# Fitting an antibody to a helix-turn-helix protein

A valine on one helix of the target, a bacterial helix-turn-helix domain-containing protein, offers a small hydrophobic knob among charged and polar neighbours. The binder is an antibody Fv whose loops gather around it. All structures and binding effects here are computed, not measured, and they may be mistaken.

Target sequence: MTNSDDKGSDKPFLNTVEAAAWLRLTKNTLEKMRVNGRGPAYRKHGRYVRYHIEDLIEYSQANKRRSTSDAD

Starting design: VH: EVQLVESGGGLVQPGGSLRLSCVASGLTFDNALVSWVRQAPGKGLEWVSAIMDEEDTTYYSDSVKGRFTISRDSSMNTLYLQMDSLRVEDTAVYFCARGLDYDGISGLVFLATMDYWGQGTLVTVSS VL: QSVVTQPPSVSAAPGQKVTISCSGGSFDLGRNVISWYQQLPGTAPKLLIYDNNKRPSGIPDRFSGSKSGTSATLDITGLQTGDEADYYCGTWDLYKLRTVFGGGTKLTVL

The predicted pose of the binder on its target:
């Protein structure tokens, strides 16, 4: 992805590595979720997979557990 | 033994161009975030740019966007930094750094870690 | 660009302990992981700590890292004159999608 993809967007589109970072998952775990029809919603832009921050938030809320960490 | 060796630095006038190379041995740049980090004389580390396999995704600091282009050649196991429209403030030692492989770590650890570093190449931009 | 903050210098005698801090100010370290790098005079940086508190192979356990809330620390015990170096924290900004380094801390062993 290039810097031009950031232009004019209220919320970032993330590649699989970036989305996995946001969710604190490994890349492979997120890929397996996608293949198995699980995990956050994603979009295809041609051959590239994109995650939108709102869909990551929605997924996290739907799968919410009580956390012992101060970090969200 | 793992080694990263940068080359291509030198003296150039403002507005000029240079192309830096970083050749890896003992490991490949595949499956890792690979970065350029610079250090002006007597100053701290400043991240410049990075690239990863995932969709050939590139990242640039605001100070170099539109002037520098990161790329790599997997067949040559080489990372490049094309530097155009050079300014005096680009004067620095430029380090190549390779992160950890994706395997077994979170995306956050993968993106945040620079495991191996080269010894740097000096770029001097001066009239 | 977001800047994480480190003290510009720290010093202690051989055998003592120092603590070097890394704090985010306006940058949210709470969601990020921290790496620490040692740069000996005239050399390239070297990874000391990653994932807040993990040591790569070959780094002695007198170097330790921790993170709490919006702050991270590097502890160095049993100081040796060979520990004189600049120390940097680094992290990934999840929102701006870029690496951020602290300004560096010069350690003097007196």
């Amino acid at each position: 992805m290039t810097n031009s993809d950031d232009k004019g967007s209220d919320k970032p589109f993330l590649n699989t590595v970036e989305a996995a970072a946001w969710l604190r998952l490994t890349k492979n775990t997120l890929e397996k979720m996608r293949v198995n029809g699980r995990g956050p919603a994603y979009r295809k832009h041609g051959r590239y997979v994109r995650y939108h921050i709102e869909d990551l938030i929605e997924y996290s809320q739907a799968n919410k557990r009580r956390s012992t960490s101060d970090a969200d | 033994e793992v080694q990263l060796v940068e080359s291509g630095g030198g003296l150039v006038q403002p507005g000029g161009s240079l192309r830096l190379s970083c050749v890896a041995s003992g490991l490949t740049f595949d499956n890792a975030l690979v970065s350029w980090v610079r250090q002006a004389p007597g100053k701290g580390l400043e991240w410049v740019s990075a690239i990863m396999d995932e969709e050939d995704t590139t990242y640039y600091s605001d100070s170099v966007k539109g002037r520098f282009t990161i790329s790599r050649d997997s067949s040559m196991n080489t990372l490049y930094l094309q530097m155009d429209s050079l300014r005096v403030e680009d004067t620095a030692v430029y380090f190549c750094a390779r992160g950890l492989d994706y395997d077994g770590i979170s995306g956050l650890v993968f993106l945040a870690t620079m495991d191996y570093w080269g010894q740097g190449t000096l770029v001097t931009v001066s009239s | 660009q977001s800047v994480v903050t480190q003290p510009p210098s720290v010093s202690a005698a051989p055998g003592q302990k120092v603590t070097i801090s890394c704090s985010g100010g306006s940058f949210d370290l709470g969601r990020n992981v921290i790496s620490w790098y040692q740069q000996l005079p005239g050399t390239a940086p070297k990874l000391l700590i990653y994932d807040n508190n993990k040591r790569p192979s070959g780094i002695p356990d007198r170097f330790s890292g921790s993170k709490s809330g919006t702050s991270a620390t590097l502890d160095i015990t049993g100081l040796q004159t060979g520990d004189e170096a600049d120390y940097y924290c680094g992290t990934w900004d999840l929102y701006k999608l870029r690496t951020v380094f602290g300004g560096g801390t010069k350690l003097t062993v007196l």

Numbering runs sequentially along each chain and follows no antibody scheme. Binder residues are marked VH or VL, and unmarked residues belong to the target.

That valine is Val17, and at the start VH Met52, VH Glu54 and side chains from CDR-H3 rest against it. VH Tyr59 hydrogen-bonds to Glu18, VH Glu55 forms a salt bridge with Arg50, and the VL loops reach from Leu14 to Arg24. Each variant is made from the current lead, initially the starting design, and compared with it.

## Variant 1: VH E54F and G107I

Q: What happens with phenylalanine at VH 54 in CDR-H2 and isoleucine at VH 107 in CDR-H3?

A: The variant is far inferior by the score and is dropped. In the current lead, VH Glu54 forms a salt bridge with Lys27, and VH Gly107 shares a backbone-to-backbone hydrogen bond with Leu25. The variant cannot be placed reliably, so its contacts are unknown. Losing the charge could hurt, as could adding a branched side chain where two backbones meet.

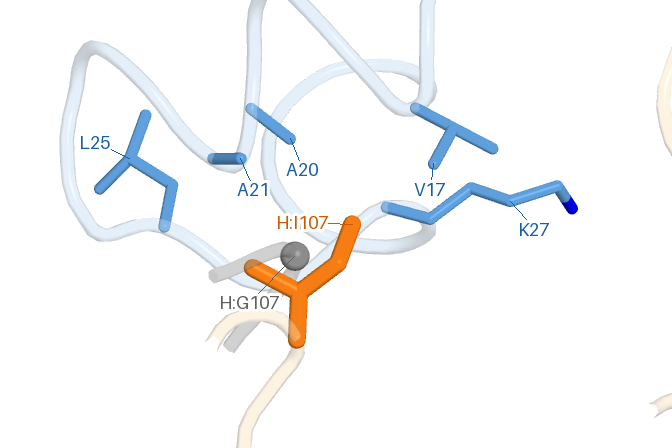
VH G107I near target Val17, Ala20, Ala21 and Leu25, with the old side chain gray, the new one orange and target residues blue. Each close-up shows one of several predicted models, with close polar atoms joined by dashes; the discussion ignores those that don't recur across predictions.

## Variant 2: VL L97K

Q: How does lysine compare with leucine at VL 97 in CDR-L3?

A: Lysine is superior by the score, and this variant becomes the current lead. VL Leu97 lies against Leu14 and Glu18. VL Lys97 gives up Leu14 but stays against Glu18, forms a salt bridge with it and hydrogen-bonds to the Phe13 backbone. A long chain with a positive tip seems to suit this acidic, polar spot.

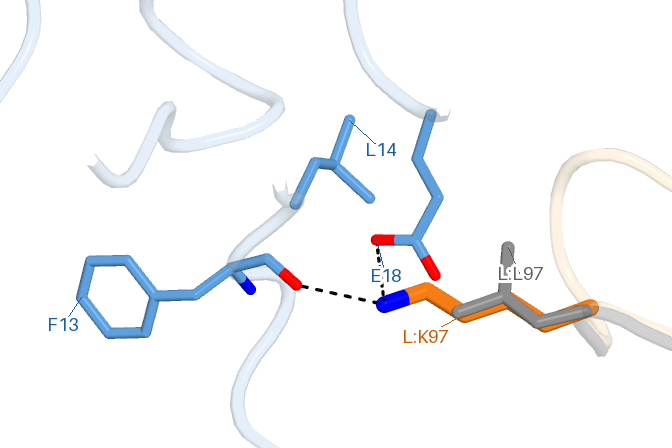
VL L97K with target Phe13, Leu14 and Glu18.

## Variant 3: VH Y59V and G107Y

Q: What comes of valine at VH 59 in CDR-H2 together with tyrosine at VH 107?

A: By the score, the pair is far inferior, and the current lead stands. No dependable binding arrangement emerges. Valine cannot supply the hydrogen bond that VH Tyr59 makes to Glu18, while the new tyrosine may crowd the backbone contact with Leu25. Either replacement could be responsible.

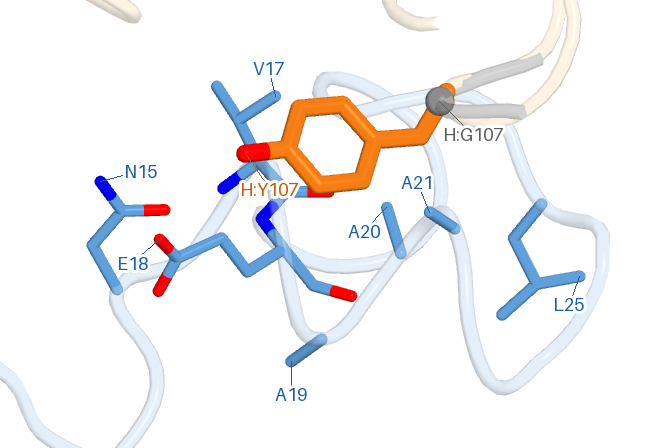
VH G107Y, laid onto the earlier design's pose, near target Val17, Ala20, Ala21 and Leu25.

## Variant 4: VH G107F and VL L94I

Q: How does the design fare with phenylalanine at VH 107 and isoleucine at VL 94 in CDR-L3?

A: It is far inferior by the score, and neither replacement is kept. VL Leu94 normally nestles against Ala21 and Trp22, but the new complex is too uncertain to interpret. Since isoleucine is a modest change, the ring at VH 107 is the likelier cause, although this variant does not isolate it.

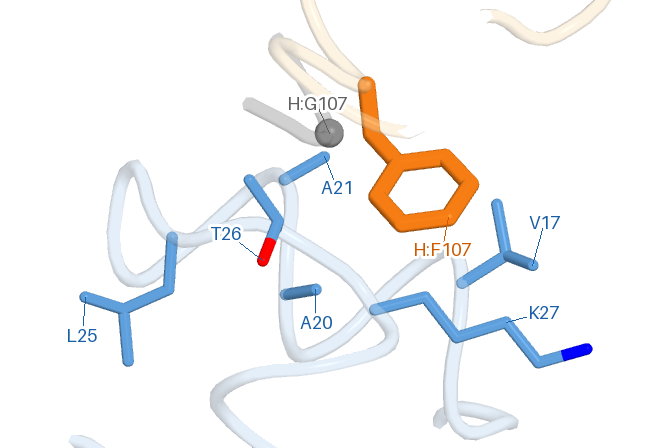
VH G107F among target Val17, Ala20, Ala21 and Leu25.

## Variant 5: VH I105E and G107L

Q: What is the effect of glutamate at VH 105 and leucine at VH 107, both in CDR-H3?

A: The result is inferior by the score and is set aside. VH Ile105 only grazes Thr26 and Lys27, and glutamate grazes Thr26 alone. VH Leu107 presses against Val17, Ala20, Ala21 and Lys27, but the backbone bond to Leu25 disappears.

The antibody also shifts: VH Tyr102 gains a hydrogen bond to the Lys27 backbone, while VH Phe110 and VH Leu111 leave Val17. Leucine appears to fit only by displacing other contacts.

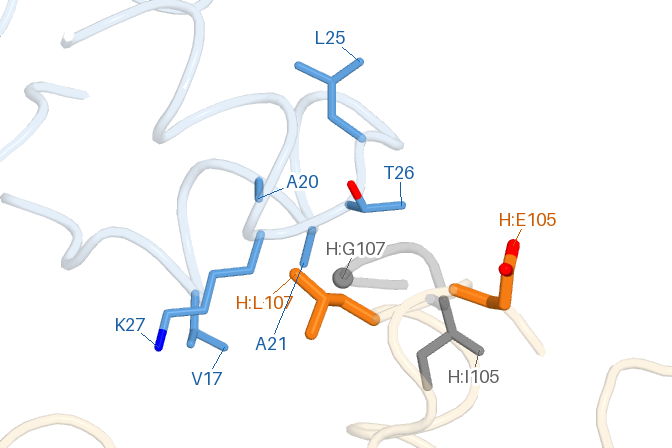
VH G107L and I105E with target Val17, Ala20, Ala21, Leu25, Thr26 and Lys27.

## Variant 6: VH E54Y

Q: What does tyrosine do in place of glutamate at VH 54?

A: This replacement is inferior by the score, so the current lead stays. The ring keeps contact with Asn15 and Val17 and adds packing against Thr16 and Lys27. However, the Lys27 salt bridge is gone, and VH Leu111 comes away from Val17. The added surface apparently does not repay those losses.

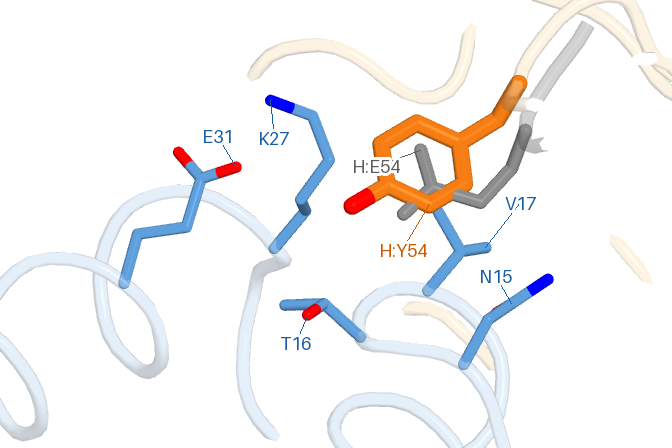
VH E54Y beside target Asn15, Thr16, Val17 and Lys27.

## Variant 7: VH E54M and VL K97E

Q: What follows from methionine at VH 54 and glutamate at VL 97?

A: The combination is far inferior by the score and is discarded. Its position on the target is unresolved. Both replacements remove a salt-bridge partner, one for Lys27 and one for Glu18, and VL Glu97 would probably repel Glu18 as well.

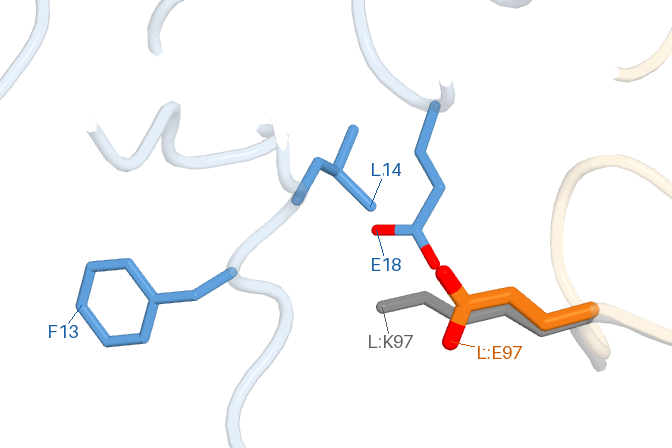
VL K97E, laid onto the earlier design's pose, with target Phe13, Leu14 and Glu18.

## Variant 8: VL R31S

Q: How does serine compare with arginine at VL 31 in CDR-L1?

A: The two are about level by the score, and arginine stays. Serine removes a positive charge from beside Arg24 and keeps the backbone hydrogen bond to it. That bond needs no particular side chain, and the nearby like charge seems to cost little.

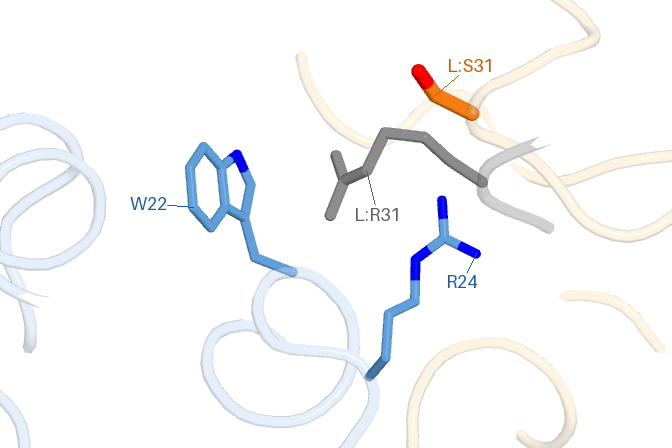
VL R31S near target Trp22 and Arg24.

## Variant 9: VH M52S

Q: What happens when methionine at VH 52 in CDR-H2 becomes serine?

A: Serine is inferior by the score and is not adopted. VH Met52 covers Val17, whereas serine finds no lasting contact. The antibody moves, breaking the bond between VH Gly107 and Leu25. VH Tyr102 trades Lys27 for Val17, VH Leu108 slides from Ala21 to Leu25, and VH Val109 meets Ala21. Methionine probably helps hold the loops in register.

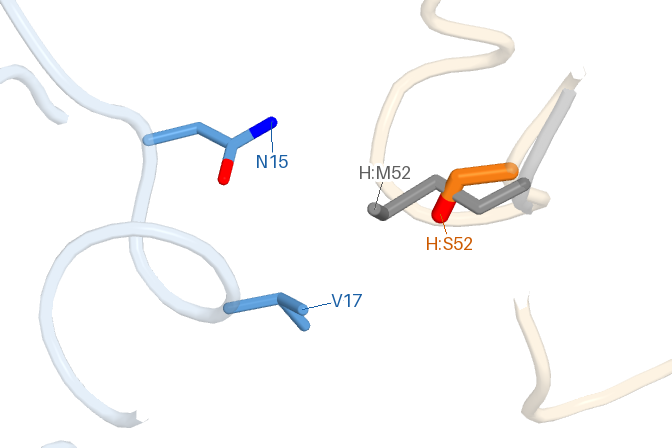
VH M52S with target Asn15 and Val17.

## Variant 10: VH G107Y and VL K97M

Q: How do tyrosine at VH 107 and methionine at VL 97 perform together?

A: By the score they are far inferior, leaving the current lead in place. There is no trustworthy model of the contacts. Methionine resembles lysine in length but lacks the charged tip that engages Glu18 and the Phe13 backbone, and tyrosine may again obstruct the approach to Leu25.

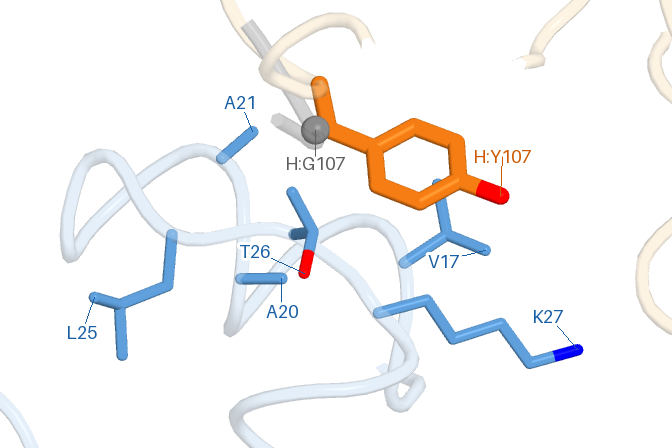
VH G107Y near target Val17, Ala20, Ala21 and Leu25.

## Variant 11: VH S106A

Q: What is the effect of exchanging serine for alanine at VH 106 in CDR-H3?

A: The variant is inferior by the score, so serine remains. VH Ser106 only brushes Leu25 and Thr26, and alanine brushes these and Arg24. Such faint contacts do not explain the result.

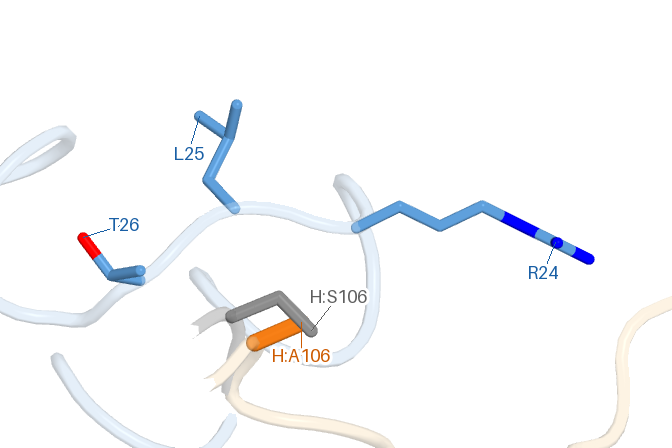
VH S106A beside target Arg24, Leu25 and Thr26.

## Variant 12: VH E54Y and G107A

Q: What comes of tyrosine at VH 54 combined with alanine at VH 107?

A: The pair is superior by the score and becomes the current lead. VH Tyr54 again exchanges the salt bridge for packing across Asn15, Thr16, Val17 and Lys27. VH Ala107 tucks against Val17, Ala20 and Ala21 while preserving the backbone bond to Leu25. Elsewhere, VL Tyr95 reaches Ile53, VL Lys97 reaches Lys11, and the charge of VL Arg31 is no longer close to Arg24.

Variant 6 differs from this one only at VH 107, so alanine accounts for the gain in this background. Its methyl group plausibly fills a space too shallow for larger side chains. Whether tyrosine helps once alanine is present is untested.

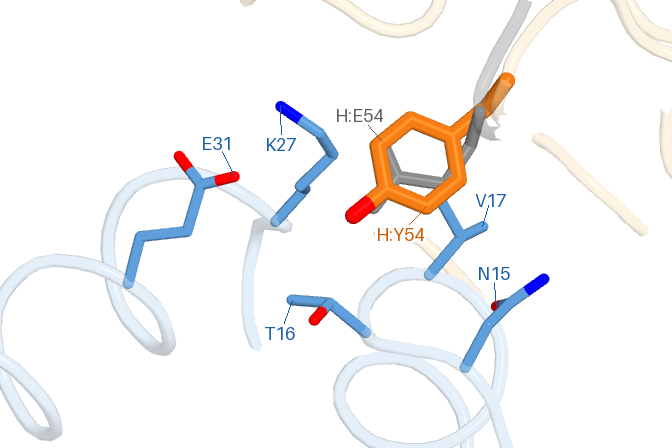
VH E54Y with target Asn15, Thr16, Val17 and Lys27.

## Variant 13: VL R31Y

Q: How does tyrosine fare in place of arginine at VL 31?

A: It is roughly equivalent by the score and is not carried forward. The hydrogen bonds to the Trp22 backbone and to Arg24 persist, although packing against Trp22 is lost and VL Lys97 leaves Lys11. Together with the serine result, this suggests a tolerant position.

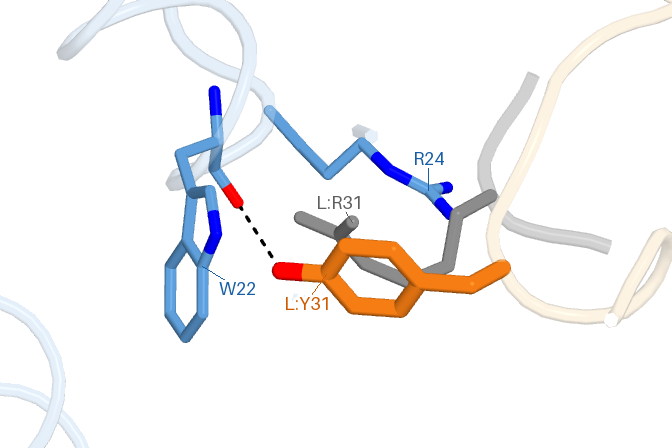
VL R31Y next to target Trp22 and Arg24.

## Variant 14: VH A107G and VL K97L

Q: What happens when VH 107 returns to glycine and VL 97 to leucine?

A: The double reversion is inferior by the score, and the current lead holds. VH Gly107 keeps the Leu25 bond but loses the methyl packing. VL Leu97 regains Leu14 and still touches Glu18, yet gives up the salt bridge, the Phe13 bond and Lys11. VL Tyr95 also leaves Ile53. This agrees with variants 2 and 12, though the two costs cannot be separated.

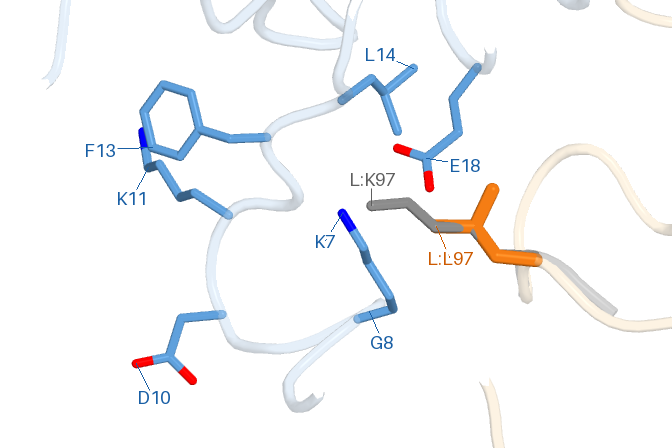
VL K97L among target Lys11, Phe13, Leu14 and Glu18.

## Variant 15: VH S106D and L108F

Q: What follows from aspartate at VH 106 and phenylalanine at VH 108 in CDR-H3?

A: This variant is superior by the score, and both replacements join the current lead. Where serine only skims the target, VH Asp106 lies against Arg24 and forms a salt bridge with it. VH Phe108 keeps leucine's contact with Ala21 and extends to Arg24, while VL Arg31 loses its backbone bond to that residue. An acid and an aromatic ring are both natural partners for arginine, which may explain the gain, but neither is tested alone.

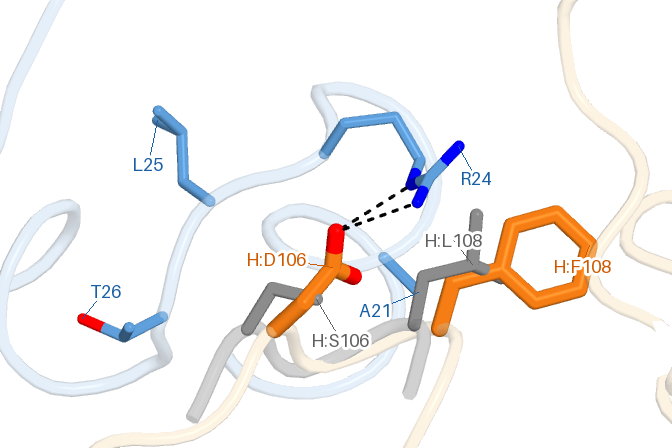
VH S106D and L108F with target Ala21, Arg24, Leu25 and Thr26.

## The resulting design

Variant 15 is the best overall, far superior to the starting design by the score, and its interface is predicted with confidence. It carries VH E54Y, S106D, G107A and L108F, plus VL L97K.

Final design: VH: EVQLVESGGGLVQPGGSLRLSCVASGLTFDNALVSWVRQAPGKGLEWVSAIMDYEDTTYYSDSVKGRFTISRDSSMNTLYLQMDSLRVEDTAVYFCARGLDYDGIDAFVFLATMDYWGQGTLVTVSS VL: QSVVTQPPSVSAAPGQKVTISCSGGSFDLGRNVISWYQQLPGTAPKLLIYDNNKRPSGIPDRFSGSKSGTSATLDITGLQTGDEADYYCGTWDLYKKRTVFGGGTKLTVL

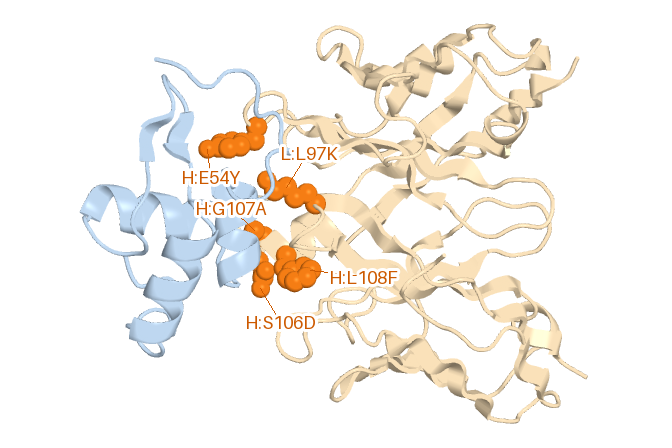
The whole final complex, with the target pale blue, the binder pale orange and side chains that differ from the start as orange spheres.

## What this target wants from a binder

The predictions favor hydrophobic cover for Val17, supplied by VH Met52, VH Tyr54, VH Phe110 and VH Leu111, although the tyrosine is part of a gain only alongside VH Ala107. At VH 107 they favor alanine, which reaches Ala20 and Ala21 while allowing the backbone bond to Leu25.

Around that core, they favor complementary charges: lysine at VL 97 for Glu18, and an acid at VH 106 together with an aromatic ring at VH 108 for Arg24. VH Glu55, VH Thr57 and VH Tyr59 retain their polar links to Arg50, Asn15 and Glu18, while VL 31 accepts quite different side chains.

The predictions argue against serine at VH 52 and alanine at VH 106. On the evidence of paired replacements, they also argue against removing the positive charge at VL 97 or placing a bulky side chain at VH 107.